Researcher: This site on a putative bacterial acetyltransferase mixes acidic and basic side chains with aromatic and aliphatic ones, so a binder has to cover greasy surface while accommodating the charges beside it.

The target sequence is: MIIRKYDRKDCKAITKLFYDTVHTINRKHYTRAQLNVWADGYPDLDLWTSRFLSSHTLVAFDDGVLVGFGNIDDQGCLDMLYVHKDHQHKHIATMLCDQLEKLTQCKITTYASITAKGFFEKRGYKLIKTNNVIRKGIALTNFLMEKE

The starting minibinder is: SWRRRRLRRRLRILEIGLDLAQNPDRNNYRLRSRFIRGMNKAAFAPEENAAANALEDVLASRSGSRRQRRRVLRRIIRQLRRAIREVRRELRQ

Backbone model:
């Protein structure tokens, strides 16, 4: 398995992985309406590219197949962390997170989904606040968590 | 304190929104990305949330007339300015 820095050519594959993972893995904790607001299937590739180029973005490949990605900004916010739906048992999230955390000296923060909360707790993140954010009239719960 | 930290984050996102509304260039993807990410982090008041979502829709859409688009943006600007004044007032307390 290879983890490398994001390149512009990766954007389309990442948005597909993001959509597939949200609508399968996150289905366990979110309704279809919530998942549709989270990932509507019509990604603006320019917005996504800008998001990845303005932070430290890593991509994970296994046998030439994109299996995960994540990013962290210069303020220590771990913004995204997603693993391919068919590769959930290979510690990919752990390996990505280990490398992302090394890219900053700041206290690390993240706004974790219900699905991801336990993963971050096992990594020593502390729950700071439960957020209920309203997007397009739909309430989405996330958890502000921090690691020293 | 977490209260002050939340207020500062809320203020920053509202200020980004105001800048986007005043300069509705769809090619400012860096700022639009920051705004969208911020909406997932800020616990906006209901009227702030309505203005923020309307802004996101206007910036993403090309539907409607140019005159109609300008009218919507002016309303959003007024809402964001009011919200910014309120958050700044709370921060001074």
């Amino acid at each position: 398995m290879i983890i490398r820095k994001y390149d512009r050519k990766d954007c389309k594959a990442i948005t597909k992985l993001f959509y597939d993972t949200v609508h399968t893995i996150n289905r366990k904790h979110y309704t279809r309406a919530q998942l549709n607001v989270w990932a509507d299937g019509y990604p603006d590739l320019d917005l996504w590219t800008s998001r990845f180029l303005s932070s430290h973005t890593l991509v994970a490949f296994d046998d030439g197949v994109l299996v995960g990605f994540g990013n962290i900004d210069d303020q220590g916010c771990l913004d995204m962390l997603y693993v391919h739906k068919d590769h959930q048992h290979k510690h990919i999230a752990t390996m990505l997170c280990d490398q992302l955390e090394k890219l900053t000296q700041c206290k690390i923060t993240t706004y974790a989904s219900i699905t991801a909360k336990g993963f971050f707790e096992k990594r020593g993140y502390k729950l700071i606040k439960t957020n209920n954010v309203i997007r397009k009239g739909i309430a989405l719960t996330n958890f502000l968590m921090e690691k020293e | 304190s977490w209260r002050r930290r939340r207020l500062r984050r809320r203020l920053r996102i509202l200020e980004i929104g105001l800048d986007l509304a005043q300069n509705p260039d769809r090619n400012n993807y860096r700022l639009r990305s920051r705004f969208i990410r911020g909406m997932n982090k800020a616990a906006f008041a209901p009227e702030e949330n309505a203005a923020a979502n309307a802004l996101e829709d206007v910036l993403a859409s090309r539907s409607g007339s140019r005159r109609q688009r300008r009218r919507v943006l002016r309303r959003i600007i007024r809402q964001l300015r009011r919200a910014i004044r309120e958050v700044r007032r709370e921060l001074r307390q």

Modeller: The structures and binding effects here, however plausible, are computed rather than measured. The binder's first helix lies against target strand residues I128, K129 and L144. Its second reaches from the target helix carrying L47 and R51 across to Y111 and R135, and its third meets target I134, R135 and K136.

Researcher: True or false: M39L in the binder changes binding very little.

Modeller: False; predicted binding improves. In the second helix, methionine and leucine both rest against target R135, so the contacts don't explain the gain. Perhaps the less flexible leucine settles more easily on the arginine's hydrocarbon stem. This becomes the working design.

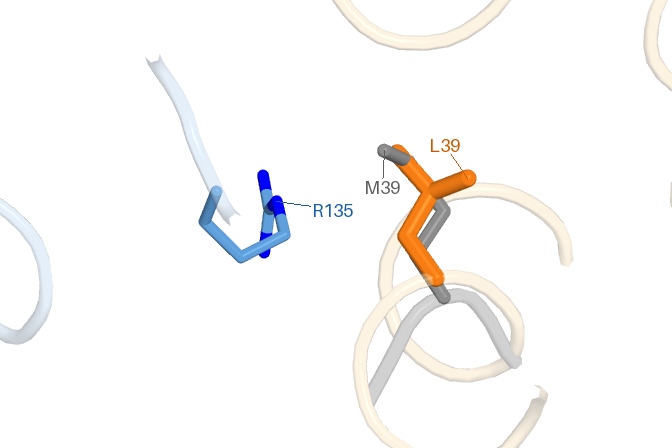
Binder mutation M39L beside target R135, with the old side chain gray, the new one orange and target residues blue. Each close-up shows one of several predicted models, with close polar atoms joined by dashes; the text counts only contacts that most of the models share.

Researcher: What would you expect from adding D57E?

Modeller: Expect much weaker binding. D57, in the binder's third helix, forms a salt bridge with target K136, and the glutamate variant cannot be placed reliably. The charge is unchanged, which suggests that side-chain length matters. D57 stays.

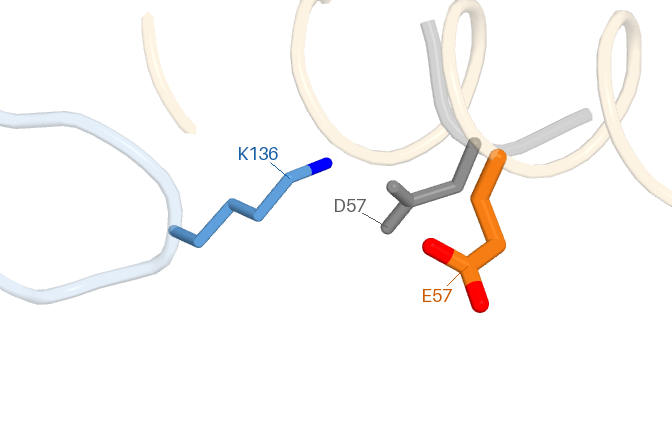
D57E overlaid on the earlier design's pose, near target K136.

Researcher: Does N49H weaken or strengthen the association?

Modeller: It weakens it sharply in the prediction. Binder N49, also in the third helix, lies against target I134 and hydrogen bonds to its backbone. Histidine leaves the binding arrangement uncertain, possibly because its ring cannot reproduce the amide's geometry. N49 is kept.

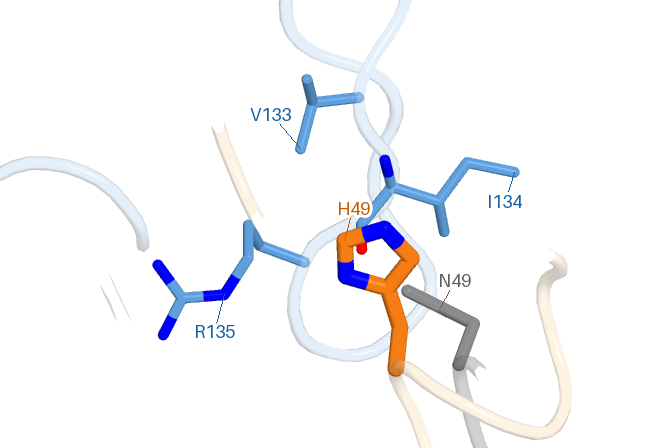
N49H overlaid on the earlier design's pose, with target V133, I134 and R135.

Researcher: Tell me whether Y29W tends to improve or spoil binding.

Modeller: It is predicted to spoil it badly. Y29, in the binder's second helix, contacts target D46 and L47 and hydrogen bonds to D46. Tryptophan is bulkier and lacks the hydroxyl, and either difference could explain why no convincing complex emerges. Tyrosine remains.

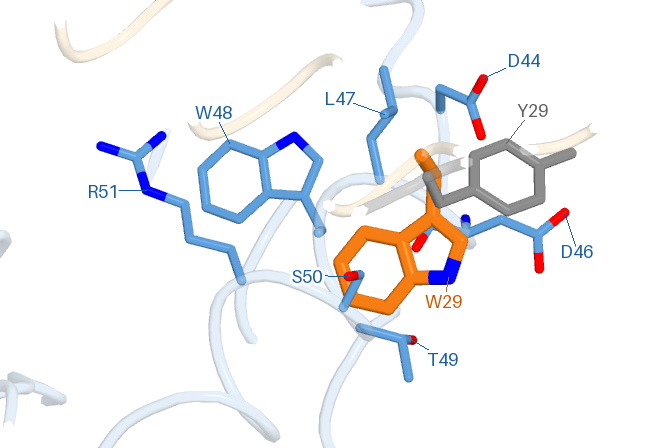
Y29W overlaid on the earlier design's pose, among target residues including D46, L47 and S50.

Researcher: True or false: K41E makes little difference to the working design.

Modeller: False; modelled binding deteriorates greatly. Binder K41, in the second helix, leans on target Y111, while the glutamate variant has no dependable placement. A shorter, negative side chain may suit that ring and the nearby target D79 poorly. Lysine stays.

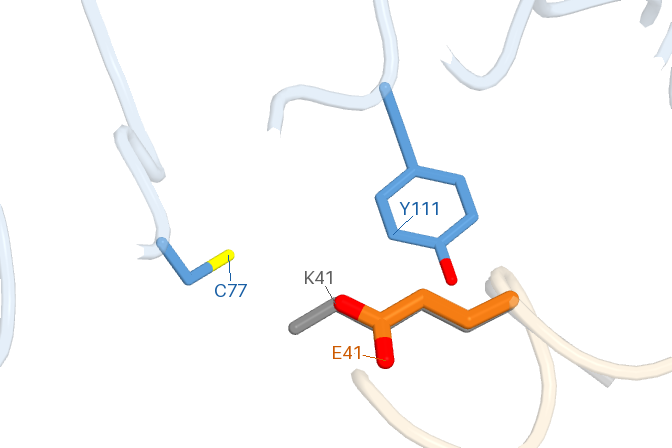
K41E overlaid on the earlier design's pose, with target C77 and Y111.

Researcher: What should I expect from R30H?

Modeller: Expect roughly unchanged binding. Binder R30 only grazes target S50 and S54. With histidine, this second-helix position hydrogen bonds to S50 through its backbone, which needs no particular side chain. The working design keeps R30.

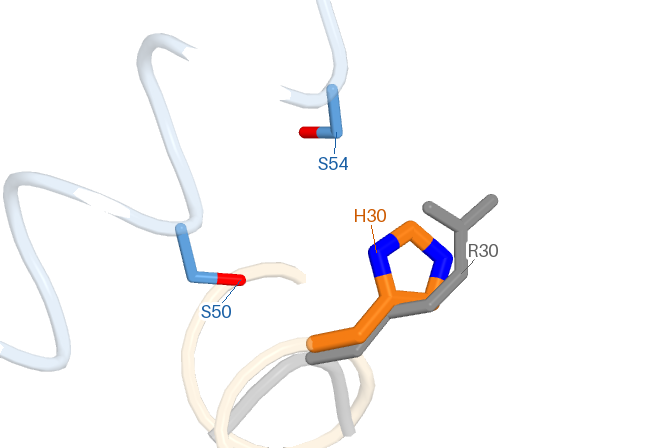
R30H beside target S50 and S54.

Researcher: Does L39Y+N40G weaken or strengthen the association?

Modeller: It greatly weakens the predicted association. Binder L39 rests on target R135, while N40 hydrogen bonds to R135 and, through its backbone, to target N142. The double mutant's position is unresolved. Tyrosine might crowd the site and glycine might loosen the second helix, but their effects cannot be separated. Neither is kept.

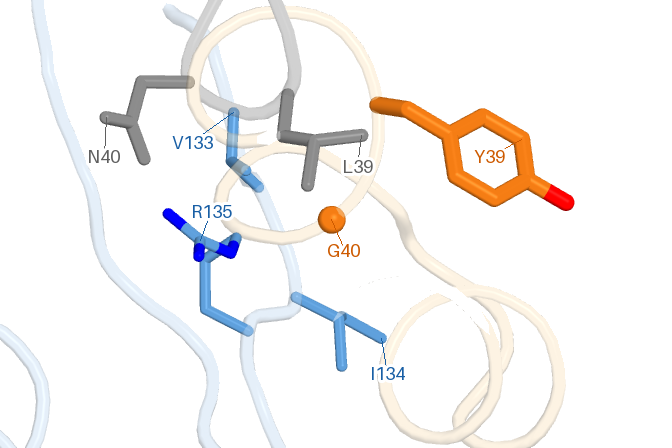
L39Y+N40G overlaid on the earlier design's pose, with target V133, I134 and R135.

Researcher: Is R37F likely to improve or spoil binding?

Modeller: It is predicted to improve it. R37, in the binder's second helix, forms salt bridges with target D73 and D79 but presses against the like-charged R51. Phenylalanine gives up those bridges and nestles against target L47, W48 and R51. Binder S33 also gains packing and a hydrogen bond to L47's backbone, and binder R5 pairs with target E146. Nonpolar contact without repulsion apparently outweighs the lost bridges. R37F joins the working design.

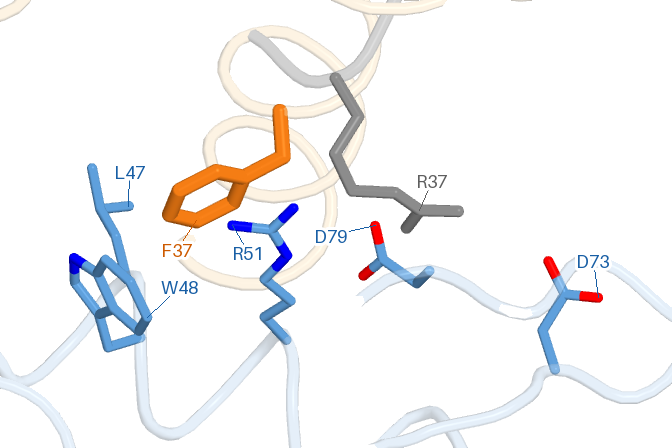
R37F among target L47, W48, R51, D73 and D79.

Researcher: True or false: N40S changes binding very little.

Modeller: True, as modelled. Serine loses the hydrogen bond to target R135 but keeps the backbone bond to target N142, and binder F37 picks up target M80. The asparagine side chain seems dispensable, though the working design retains it.

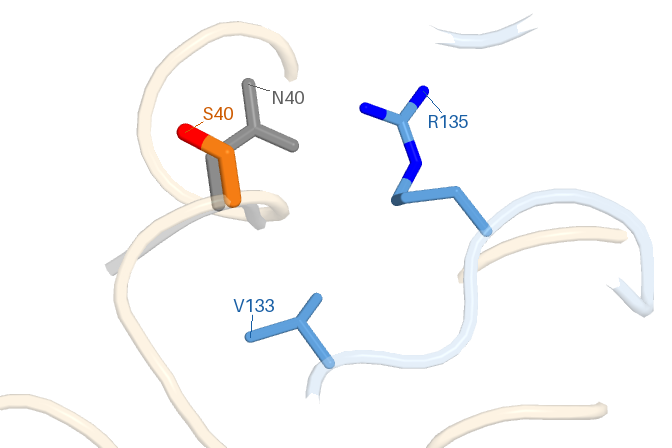
N40S beside target V133 and R135.

Researcher: What would you expect with L39K?

Modeller: Expect weaker binding. Leucine's packing against target R135 gives way to two positive charges close together, and binder E56 loses its salt bridge to target K136. Repulsion is the likely cause, and L39 stays.

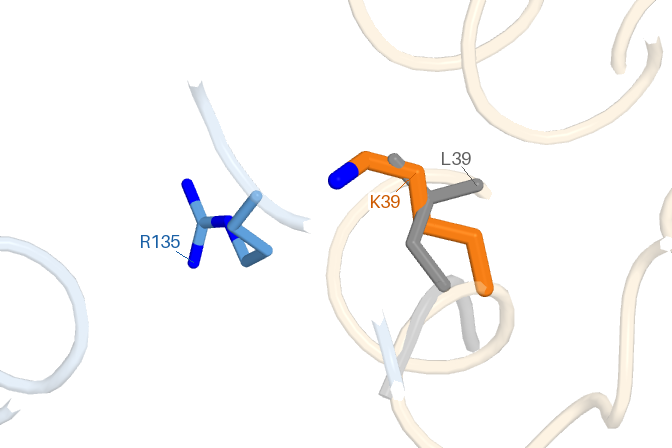
L39K beside target R135.

Researcher: Does E56K weaken or strengthen the association?

Modeller: It weakens it severely in the prediction. E56, in the binder's third helix, pairs with target R135 and, in the starting design, K136. Lysine presumably turns that attraction into repulsion, and no trustworthy bound arrangement results. E56 is retained.

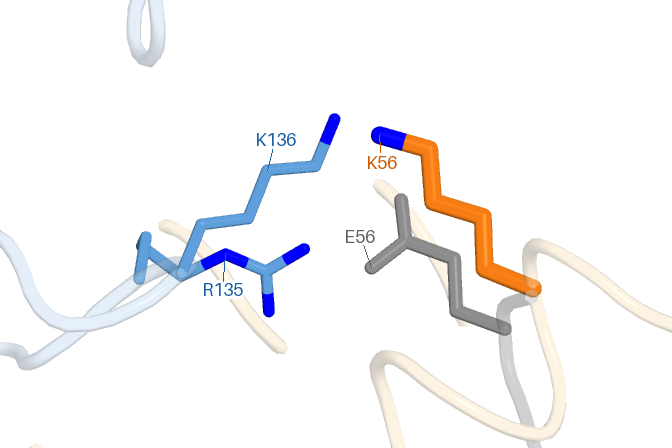
E56K with target R135 and K136.

Researcher: Would F37Q tend to improve or spoil binding?

Modeller: It is expected to spoil it badly. Glutamine still touches target R51 but leaves L47 and W48, and binder S33 loses its hold on L47. A polar amide is probably a poor match for this greasy patch. F37 stays.

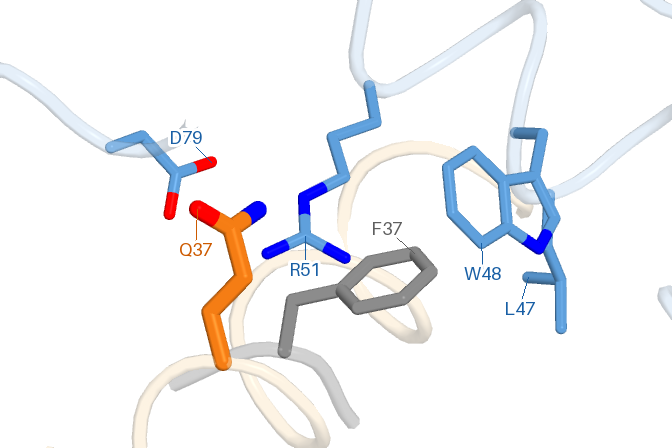
F37Q among target L47, W48, R51 and D79.

Researcher: True or false: R6E+A42H leaves binding much as it is.

Modeller: False; computed binding improves. R6, in the binder's first helix, lies against target L144 and the like-charged K129, while A42, in a binder loop, just brushes target V133. Both new residues pack against target Y111 and hydrogen bond to it. Binder R9 switches from Y111 to target T109, F37 trades target L47 for M80, and N40 loses its backbone bond to target N142. Less repulsion and fuller contact with Y111 may both help, but this design cannot apportion the credit. Both mutations are carried forward.

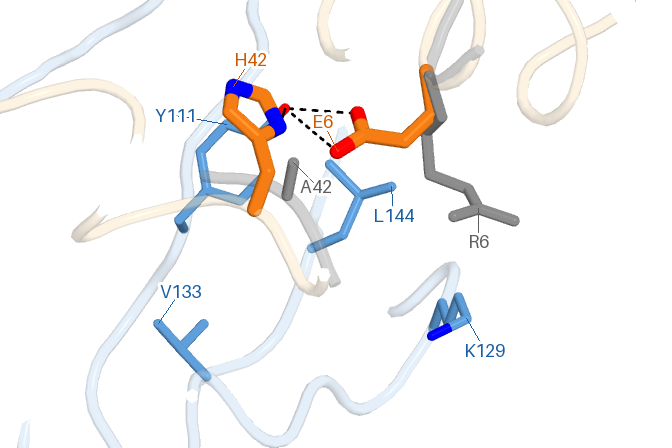
R6E+A42H with target Y111, K129, V133 and L144.

Researcher: What would you expect from F37L?

Modeller: Expect about the same binding. Leucine keeps target R51 but loses W48 and M80; elsewhere, binder N40 regains its backbone bond and R9 leaves target T109. Glutamine also touches only R51 yet fares far worse, so nonpolar character may matter more than the exact contacts. The working design keeps F37.

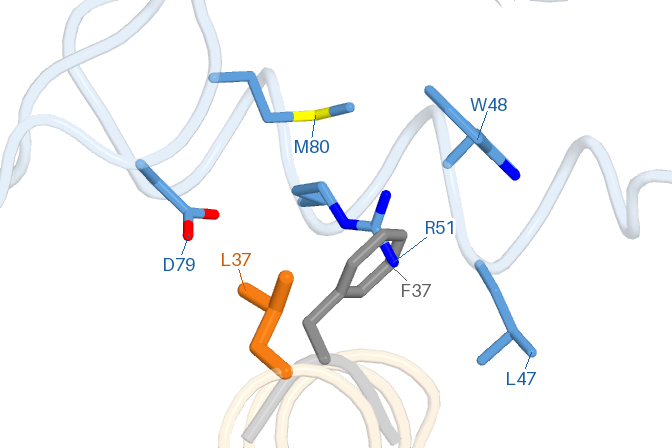
F37L among target L47, W48, R51, D79 and M80.

Researcher: Does S33N+H42R weaken or strengthen the association?

Modeller: It is predicted to weaken it greatly. S33, in the binder's second helix, hydrogen bonds to the backbone of target L47 and R51. Asparagine bonds to target S50 instead and lies against all three. Arginine at binder position 42 preserves histidine's kinds of contact with target Y111, while binder W2 and R32 lose target L144 and L47, respectively. The lost backbone bonds are a plausible cause, but either mutation could be responsible. Both are dropped.

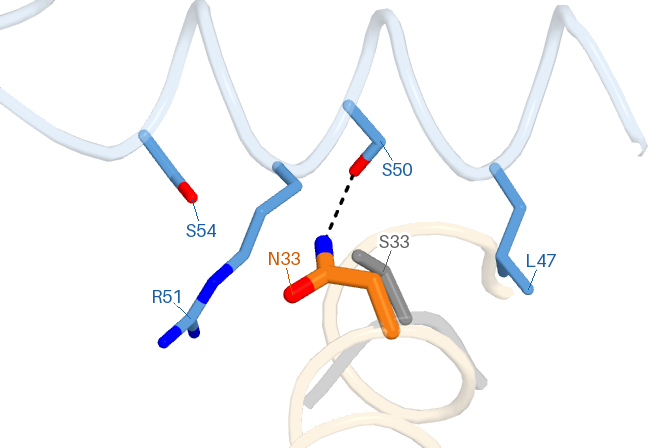
S33N with target L47, S50, R51 and S54.

Researcher: Tell me whether N40R improves or spoils binding.

Modeller: It seems to do neither in the prediction. A hydrogen bond to target R135 becomes a close approach of like charges, and binder L39 loses contact with R135 too. Gains elsewhere may compensate, with binder E6, R9 and F37 reaching target L144, Y111 and L47, respectively. N40 stays.

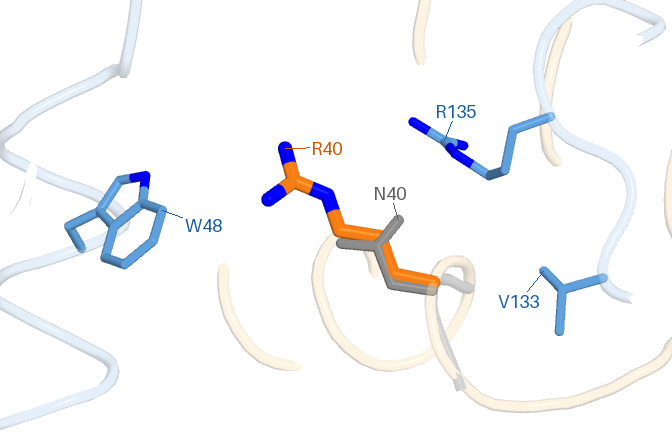
N40R with target W48, V133 and R135.

Researcher: True or false: H42N changes binding very little.

Modeller: False; predicted binding deteriorates. Histidine packs against and hydrogen bonds to target Y111, whereas asparagine scarcely reaches Y111 or V133. Binder E6 also leaves Y111 for a salt bridge with target K129, although binder R9 regains a bond to Y111. This suggests that the histidine ring helps organize the contacts there. H42 is kept.

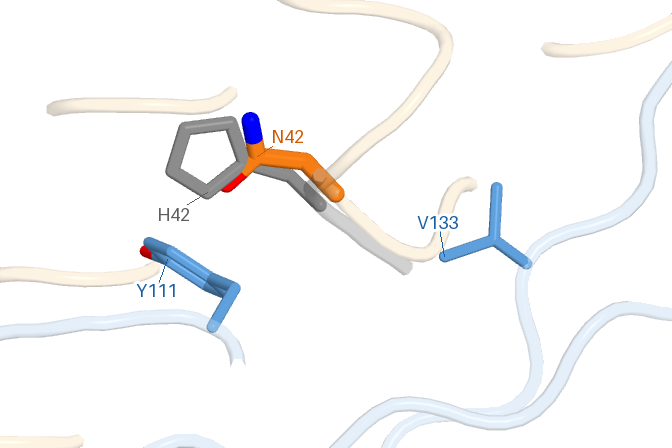
H42N beside target Y111 and V133.

Researcher: Which design comes out best overall?

Modeller: The one carrying R6E+R37F+M39L+A42H, which has a confidently modelled interface and is predicted to bind far better than the start.

Its sequence is: SWRRRELRRRLRILEIGLDLAQNPDRNNYRLRSRFIFGLNKHAFAPEENAAANALEDVLASRSGSRRQRRRVLRRIIRQLRRAIREVRRELRQ

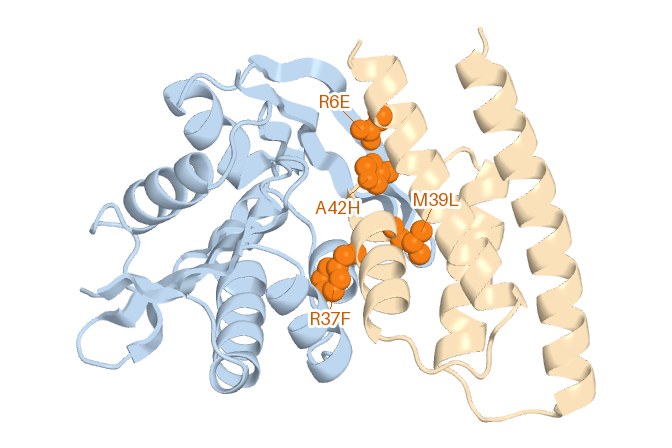
The whole final complex, with the target pale blue, the binder pale orange and the side chains that differ from the start as orange spheres.

Researcher: What does this target want from a binder?

Modeller: The predictions favor nonpolar side chains beside the target's arginines: phenylalanine or leucine at binder position 37 against R51, and leucine at 39 against R135. Around target Y111 they favor binder K41 and H42, along with E6, whose separate contribution is unknown. Along the target helix, binder Y29 supplies packing and hydrogen bonding, and the small S33 probably helps by reaching the backbone.

Facing target I134 to K136, they favor keeping binder N49 and the acidic E56 and D57, although only E56 of these shows a clear contact in the final model. Binder positions 30 and 40 tolerate some substitution.

The predictions argue against reversing the binder's charge at 41 or 56, placing lysine at 39 or glutamine at 37, and assuming that conservative-looking mutations such as D57E and Y29W are harmless.